A tryptophan in a loop was the most distinctive residue of this site on a DUF192 domain-containing protein from unclassified Halobacteriales. Together with phenylalanines and other nonpolar loop residues it offered a hydrophobic surface, while a helix and nearby strands supplied positively charged arginines. The binder was a three-helix miniprotein of 80 residues. All structures and binding effects described here were predicted by computation, and none was measured in a laboratory.

Target sequence, possibly one domain of the protein: MEIVHQESGEPLATTVEIADTRLARARGLMFRQSIPDDDALVLSYDGQSTRRLHMLFVPFDIDAIWLADGVVQATKRLPAWIGHGRAVADTVVELPVGAADGVEPGDHVRLAQTGQSRSSHVQ

Starting binder: DEEDEEVEELLEFFEANKEATIREARSNPELRQRMRAAVEHLAEFFVEELEEDPDDEEFEIVLILFEALLEVVQEVDRRR

Predicted starting complex, target first:
């Protein structure tokens, strides 16, 4: 699975972790040491509402994208520990710093299957 | 209640990671400064959020994490 910025045709991430329960979203990136360059954590919600991000216990900076029906509502770089942000969204994509540089509000972002199994290496 | 169980699981997750965080903070002055700054920023953030969006369902979780952060900071200071 990958996340694609449709306007550029470029992937934002090629390894995707989905957090679709309240607990998984709350845990987020807390207590991790880093996020790899091609990884994303996707916070998936039921419906659209104000979605707040915090960086408590997250010791590295990230780029964040808020999405509503695949349309970018906001992007923000969140510094370690003190970063916070919000926008109306049904999905939030947390990415390594730099990954959202070319992404602007109004752009389209989608999750796409890469055509390969995402559960393990295909050997 | 499922929501009460989720809060308890979050607290258990924090407790499992708390001691390592405290240990790291004791040996890392930059980390201690960031944690204290996070306390100050988050208190200010809560005041603004209460005024603007009173029905955010995830606000309880942020409060729990803020209390957890305060506990860590206090414990780090206690053992200096």
């Amino acid at each position: 699975m990958e996340i694609v910025h449709q306007e550029s045709g470029e992937p934002l991430a090629t390894t995707v972790e989905i957090a679709d329960t309240r607990l998984a979203r709350a845990r987020g990136l807390m207590f991790r040491q880093s996020i790899p360059d091609d990884d994303a954590l996707v916070l998936s919600y039921d419906g659209q509402s104000t979605r707040r991000l915090h960086m408590l216990f997250v010791p590295f900076d990230i780029d964040a994208i808020w999405l509503a029906d695949g349309v970018v509502q906001a992007t923000k770089r969140l510094p370690a520990w003190i970063g916070h942000g919000r926008a109306v969204a049904d999905t939030v994509v947390e990415l390594p710093v730099g990954a959202a540089d070319g992404v602007e509000p109004g752009d389209h972002v989608r999750l796409a299957q890469t055509g390969q199994s995402r559960s393990s290496h295909v050997q | 209640d499922e929501e009460d169980e989720e809060v308890e699981e979050l607290l258990e997750f924090f407790e499992a990671n708390k001691e390592a965080t405290i240990r790291e903070a004791r040996s890392n002055p930059e980390l201690r400064q960031r944690m204290r700054a996070a306390v100050e920023h988050l208190a200010e953030f809560f005041v603004e959020e209460l005024e603007e969006d009173p029905d955010d369902e995830e606000f309880e979780i942020v409060l729990i994490l803020f209390e957890a952060l305060l506990e860590v900071v206090q414990e780090v200071d206690r053992r200096r």

The binder's first helix lay along the target from Arg22 to Phe31 and reached Phe57. Its second helix covered target Trp81, Ile82 and Leu56 and extended to Arg52 and Arg86, while its third ran from target Arg22 to Phe57. Each design made replacements in the parent, meaning the best binder so far.

## Design 1: positions 3, 9 and 69

With asparagine in place of Glu3, glycine in place of Glu9 and glutamate in place of Leu69, the binder ranked worse than the parent and could not be placed reliably on the target. Glu3 had only grazed target Arg22, but Glu9 had rested on Leu23 and Leu69 on Phe57. A charge beside that ring and a glycine within a helix were both plausible costs, though neither was tested alone.

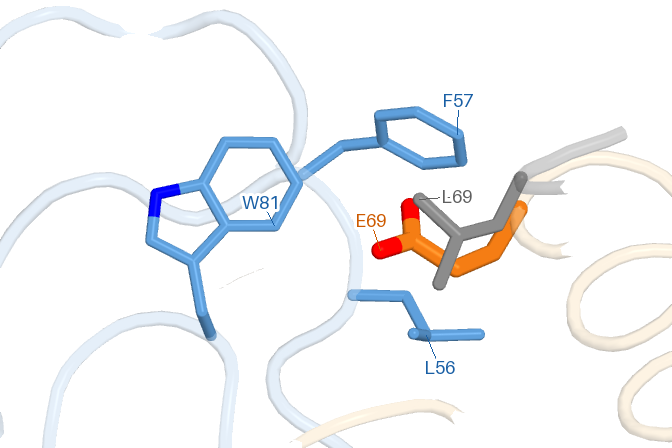
Glutamate in place of Leu69 near target Leu56, Phe57 and Trp81, with the old side chain gray, the new one orange and target residues blue. Throughout, dashed lines are the polar contacts of just the one model drawn; the text counts only contacts that most of the models share.

## Design 2: position 49

Leucine in place of Glu49 left the ranking about the same. It kept contact with target Arg52 but gave up the glutamate's salt bridges to Arg52 and Arg86. Binder Glu52 now paired with Arg52, perhaps compensating, and binder Leu10 came away from target Ala26. The starting binder remained the parent.

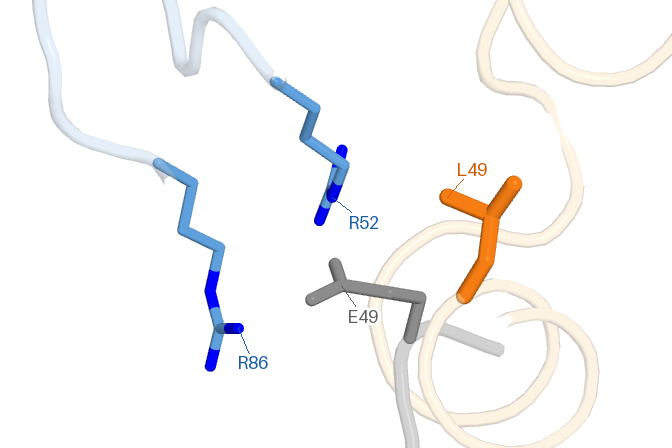
Leucine in place of Glu49, with target Arg52 and Arg86.

## Design 3: positions 53, 60 and 61

Serine in place of Asp53, arginine in place of Glu60 and threonine in place of Ile61 together had a neutral predicted effect. Position 53 still only brushed target Arg52. Position 60 lost its salt bridge to target Arg22, and position 61 its packing against Arg22 and Ala26. Binder Glu52 also parted from target Arg86. A new pairing of binder Glu57 with Arg22 may have offset some of these losses.

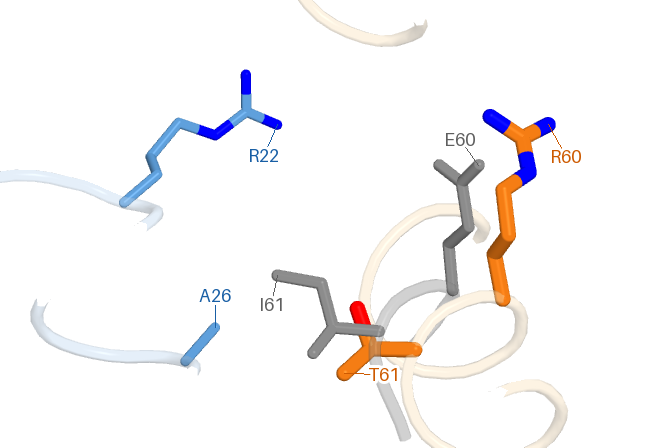
Threonine in place of Ile61 and arginine in place of Glu60, with target Arg22 and Ala26.

## Design 4: position 57

Aspartate in place of Glu57 left predicted affinity essentially unchanged. Either acid in this binder loop made only glancing contact with target Arg22, so shortening the side chain probably had little to disturb. Elsewhere, binder Leu69 picked up contact with target Trp81.

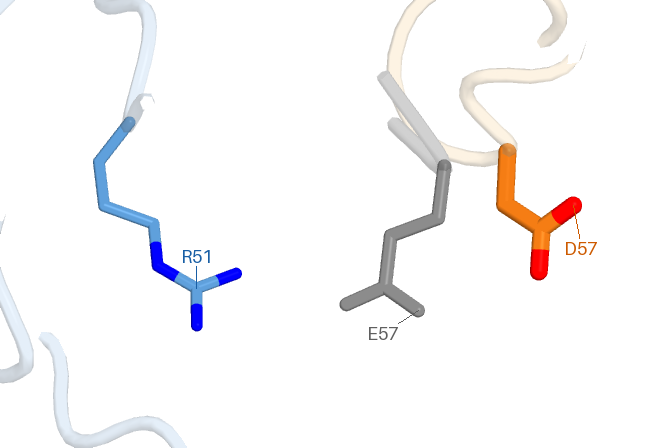
Aspartate in place of Glu57, shown with target Arg51.

## Design 5: positions 38, 49 and 68

Glutamate in place of Ala38, alanine in place of Glu49 and isoleucine in place of Ala68 were together predicted to weaken binding, and no dependable model of the complex emerged. In the parent, Ala38 had sat against target Trp81 and Ala68 against target Phe57, while Glu49 had paired with target Arg52 and Arg86. Larger side chains may have crowded the rings, particularly a charged one beside Trp81, but the individual effects could not be separated.

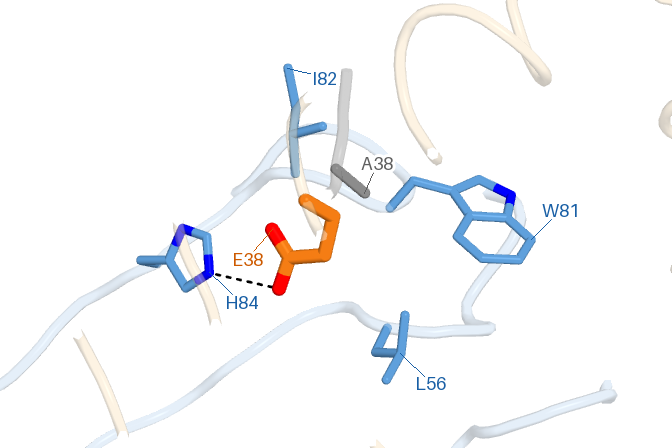
Glutamate in place of Ala38, with target Leu56, Trp81, Ile82 and His84.

## Design 6: position 14

The design with glutamine in place of Phe14 ranked lower, and its position on the target was uncertain. Phe14 had packed against target Phe31 and Phe57, linking separate loops in an aromatic cluster. A flexible, polar amide probably could not stand in for the flat, nonpolar ring.

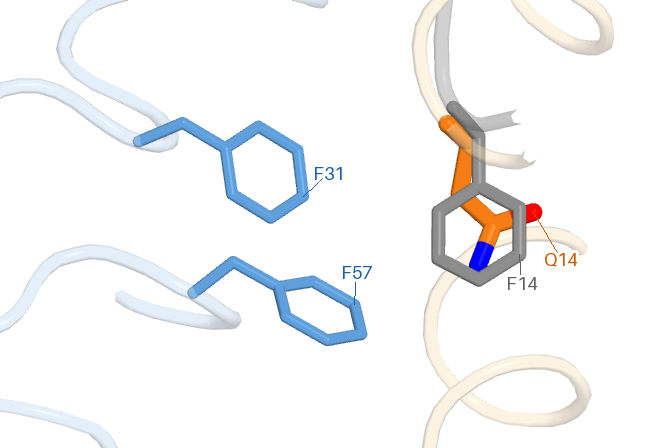
Glutamine in place of Phe14, beside target Phe31 and Phe57.

## Design 7: position 68

Serine in place of Ala68 ranked level with the parent. The alanine had packed against target Phe57, whereas the serine only skimmed it. A small polar group therefore seemed tolerable at this point on the third helix.

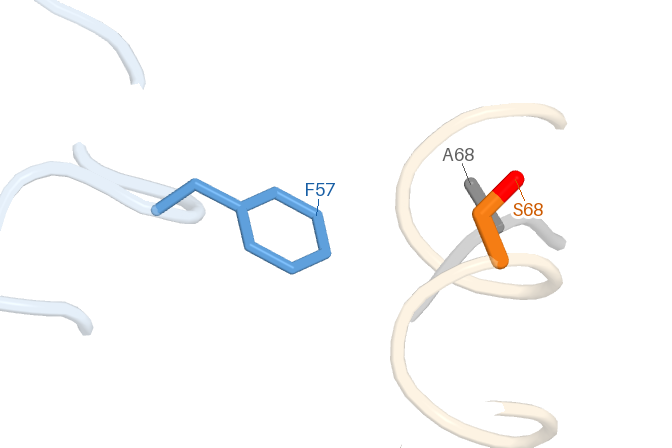
Serine in place of Ala68, next to target Phe57.

## Design 8: position 41

With phenylalanine in place of His41, predicted affinity held about steady. The side chain exchanged contact with target Ile82 for contact with target His84, and binder Glu49 stopped packing against target Arg86. Trading one neighbor for another apparently brought no net benefit.

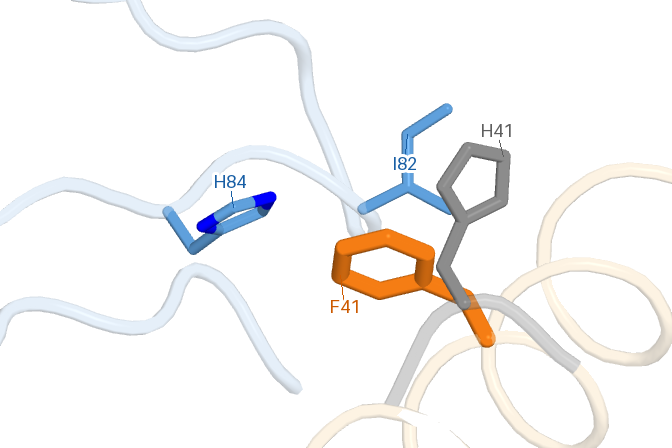
Phenylalanine in place of His41, with target Ile82 and His84.

## Design 9: position 53

Glutamine in place of Asp53 made no appreciable difference to the ranking. The longer, neutral side chain formed a hydrogen bond to target Arg52, which the aspartate had scarcely reached, while binder Glu49 lost its packing against target Arg86. A hydrogen bond from a loop often competes with water, which may have limited its value.

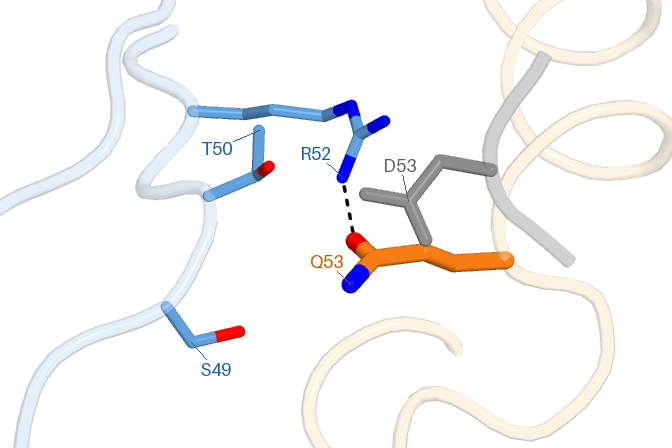
Glutamine in place of Asp53, near target Ser49, Thr50 and Arg52.

## Design 10: positions 6, 17 and 60

This design had aspartate in place of Glu6, aspartate in place of Asn17 and glutamine in place of Glu60, and it ranked about the same. Asp6 kept the salt bridge to target Arg22 but not the packing, and Gln60 made no lasting contact with that arginine. Asp17 stayed on target Phe31 and added a salt bridge to Arg27.

Elsewhere, binder Val62 met target His54, but binder Phe13 slipped off target Met30 and Phe31, and binder Glu49 no longer packed against target Arg86. Gains and losses may have cancelled.

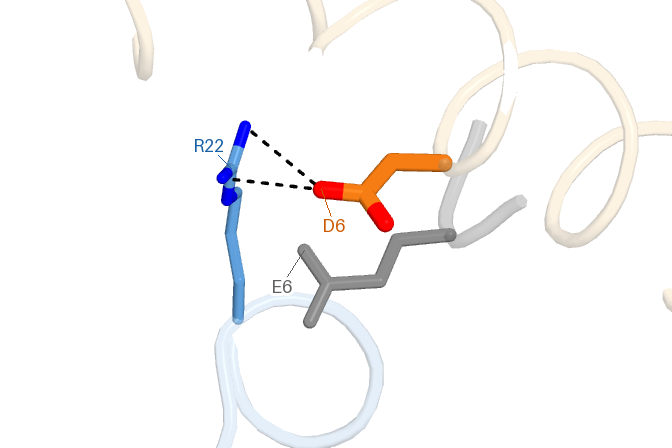
Aspartate in place of Glu6, beside target Arg22.

## Design 11: position 13

Arginine in place of Phe13 had a negative predicted effect and left the bound arrangement in doubt. The ring had lain against target Arg27, Met30 and Phe31. Arginine probably fitted that largely nonpolar surface poorly and brought a like charge close to Arg27. The parent was still the starting binder.

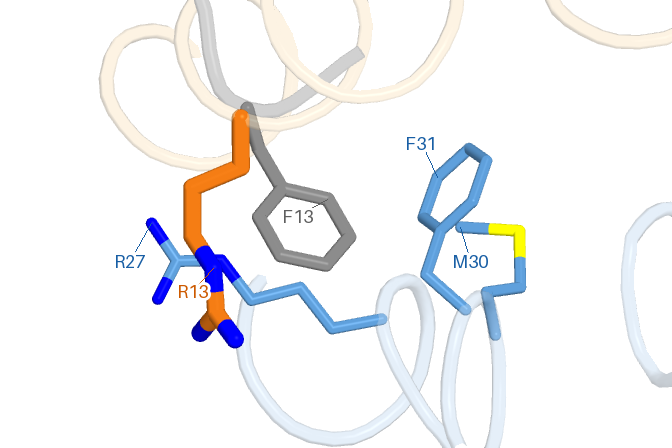
Arginine in place of Phe13, laid onto the parent's pose, with target Arg27, Met30 and Phe31.

## Design 12: position 49

With tryptophan in place of Glu49, the design ranked better and became the parent. The tryptophan packed against target Arg52, giving up the glutamate's salt bridges to Arg52 and Arg86. Neighboring acids took over, binder Glu48 pairing with Arg86 and binder Glu52 with Arg52. Binder Glu57 also gained a backbone hydrogen bond to target Arg22.

Leucine here had also touched Arg52 without improving the ranking, so removing the charge seemed insufficient. The broad indole ring may have suited arginine better, since aromatic faces attract cations.

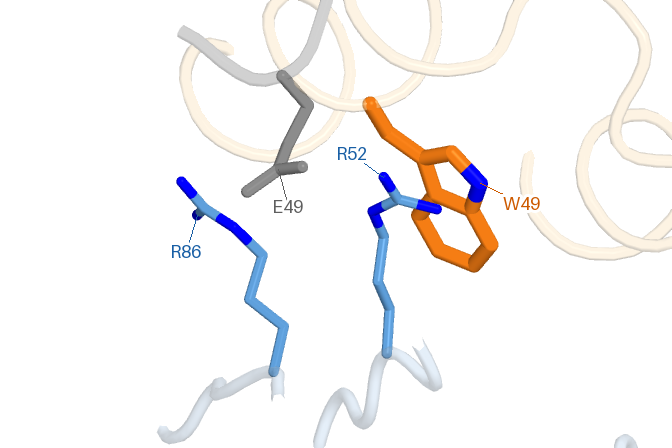
Tryptophan in place of Glu49, with target Arg52 and Arg86.

## Design 13: positions 57, 61 and 65

Proline in place of Glu57, leucine in place of Ile61 and alanine in place of Leu65 brought a large increase in predicted affinity, and all were carried forward. Pro57 kept the backbone hydrogen bond to target Arg22, and Leu61 kept the packing against target Arg22 and Ala26. Where Leu65 had pressed on target Met30 and His54, Ala65 lightly touched Met30, Leu56 and Phe57.

New packing appeared elsewhere, with binder Glu6, Phe46 and Phe66 meeting target Leu23, His54 and Leu56, respectively. The smaller alanine may have let the helices settle closer, proline may have stiffened the loop, and leucine generally suits a helix better than isoleucine. No replacement could be credited alone.

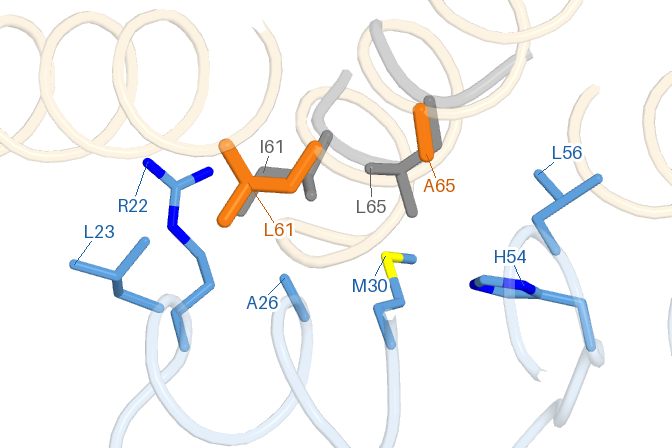
Alanine in place of Leu65 and leucine in place of Ile61, with target Arg22, Leu23, Ala26, Met30, His54 and Leu56.

## Design 14: position 42

Asparagine in place of Leu42 was predicted to strengthen binding, and this design became the parent. The leucine had contacted target Leu56 and His84, while the asparagine kept only Leu56. Binder His41 gained a backbone hydrogen bond to His84, and binder Val72 reached target Phe57. The slightly smaller, polar side chain may have let the second helix approach the target strand more favorably, making the benefit indirect.

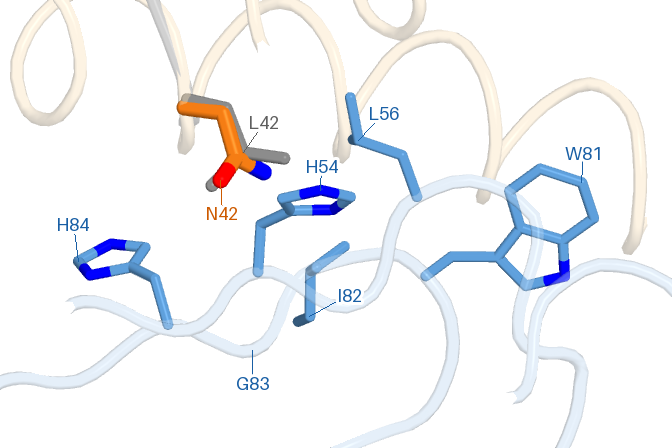
Asparagine in place of Leu42, among target His54, Leu56, Trp81, Ile82, Gly83 and His84.

## Design 15: position 34

For lysine in place of Arg34, the predicted effect was neutral, and the parent was retained. Lysine lay against target Trp81 as arginine had, suggesting that either long, positive side chain suited the ring. Binder Thr21 and Val72 lost contact with target Phe57 at no evident cost.

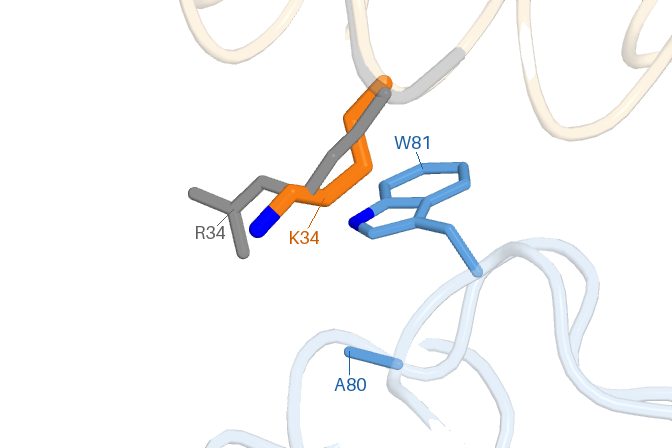
Lysine in place of Arg34, with target Ala80 and Trp81.

## Design 16: position 61

Tyrosine in place of Leu61 ranked neither clearly higher nor lower. The ring covered target Arg22 and Ala26, as leucine had. Binder Glu6 and Glu60 lost their hold on Arg22 while binder Glu3 formed a salt bridge to it, so the added bulk seemed to rearrange the arginine's partners without net gain.

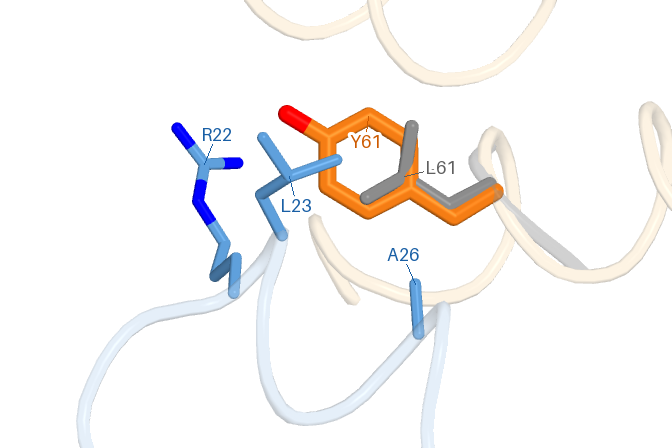
Tyrosine in place of Leu61, with target Arg22, Leu23 and Ala26.

## Design 17: position 41

With tyrosine in place of His41, the ranking hardly moved. Tyrosine preserved the packing against target Ile82 and the hydrogen bond to target His84, although binder Val72 left target Phe57. Because that bond involved the backbone, it may have depended little on which ring was present.

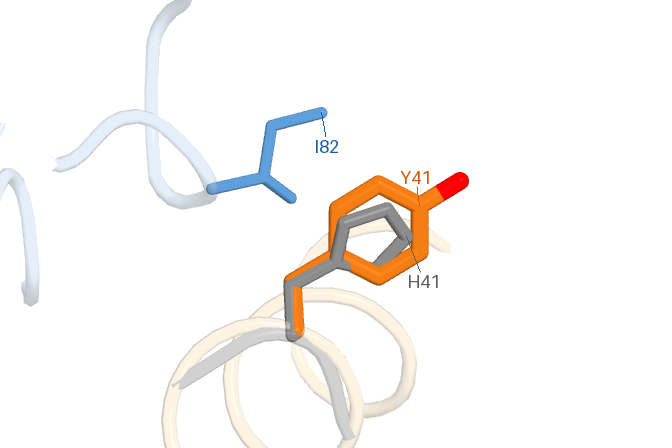
Tyrosine in place of His41, beside target Ile82.

## Design 18: positions 3, 21 and 66

Leucine in place of Glu3, valine in place of Thr21 and tyrosine in place of Phe66 left predicted affinity much as it was. Position 3 stayed at the fringe of target Arg22, position 21 shifted from target Phe57 to Phe31, and Tyr66 kept the contact with target Leu56. Binder Glu60 lost its salt bridge to Arg22. The replacements were peripheral or similar in shape, which probably explained their tolerance.

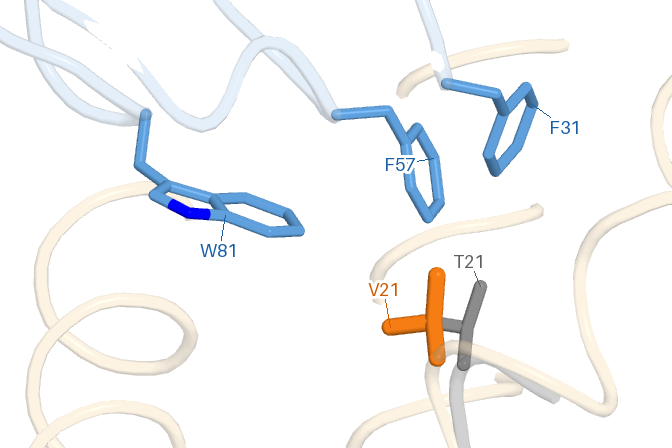
Valine in place of Thr21, with target Phe31, Phe57 and Trp81.

## Design 19: position 61

Phenylalanine in place of Leu61 ranked on a par with the parent and was not kept. It rested on target Arg22 and Ala26, like leucine, while binder Glu6 stopped packing against Arg22. As with tyrosine, a ring appeared to offer this surface no advantage.

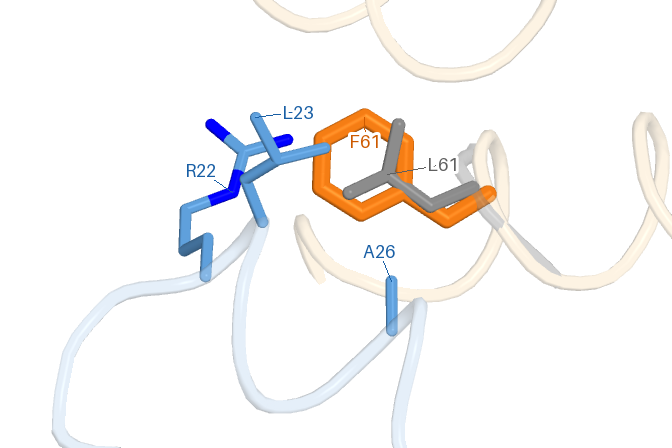
Phenylalanine in place of Leu61, with target Arg22, Leu23 and Ala26.

## The final binder

Design 14 was the best overall, ranking far better than the starting binder, and its interface was predicted with confidence. It carried asparagine in place of Leu42, tryptophan in place of Glu49, proline in place of Glu57, leucine in place of Ile61 and alanine in place of Leu65.

Final sequence: DEEDEEVEELLEFFEANKEATIREARSNPELRQRMRAAVEHNAEFFVEWLEEDPDDPEFELVLIAFEALLEVVQEVDRRR

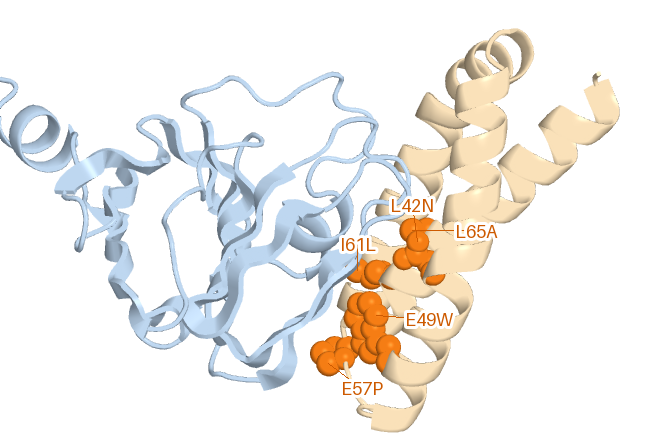
The whole final complex, with the target pale blue, the binder pale orange and the side chains that differ from the start as orange spheres.

## What the target wanted from a binder

The predictions favored nonpolar cover for the target's loops. Binder Phe13 and Phe14 supplied rings against target Met30 and Phe31, and binder Phe14, Ala68, Leu69 and Val72 surrounded target Phe57. Binder Leu31, Arg34, Met35 and a small Ala38 cradled target Trp81. Binder Phe46 and Phe66 engaged target His54 and Leu56 once Pro57, Leu61 and Ala65 had arrived as a set, and asparagine then ranked above leucine at binder position 42.

At the target's arginines, the predictions favored tryptophan at binder position 49 against Arg52. Binder acids paired with Arg22, Arg25, Arg52 and Arg86, although individual salt bridges often changed without moving the ranking. The binder also tolerated lysine at 34, other rings at 41, aromatics at 61 and serine at 68.

The clearest things to avoid were polar or charged replacements for binder Phe13 and Phe14. Glutamate at binder position 38 or 69, facing target Trp81 or Phe57, also looked unfavorable, but each was seen only alongside other replacements.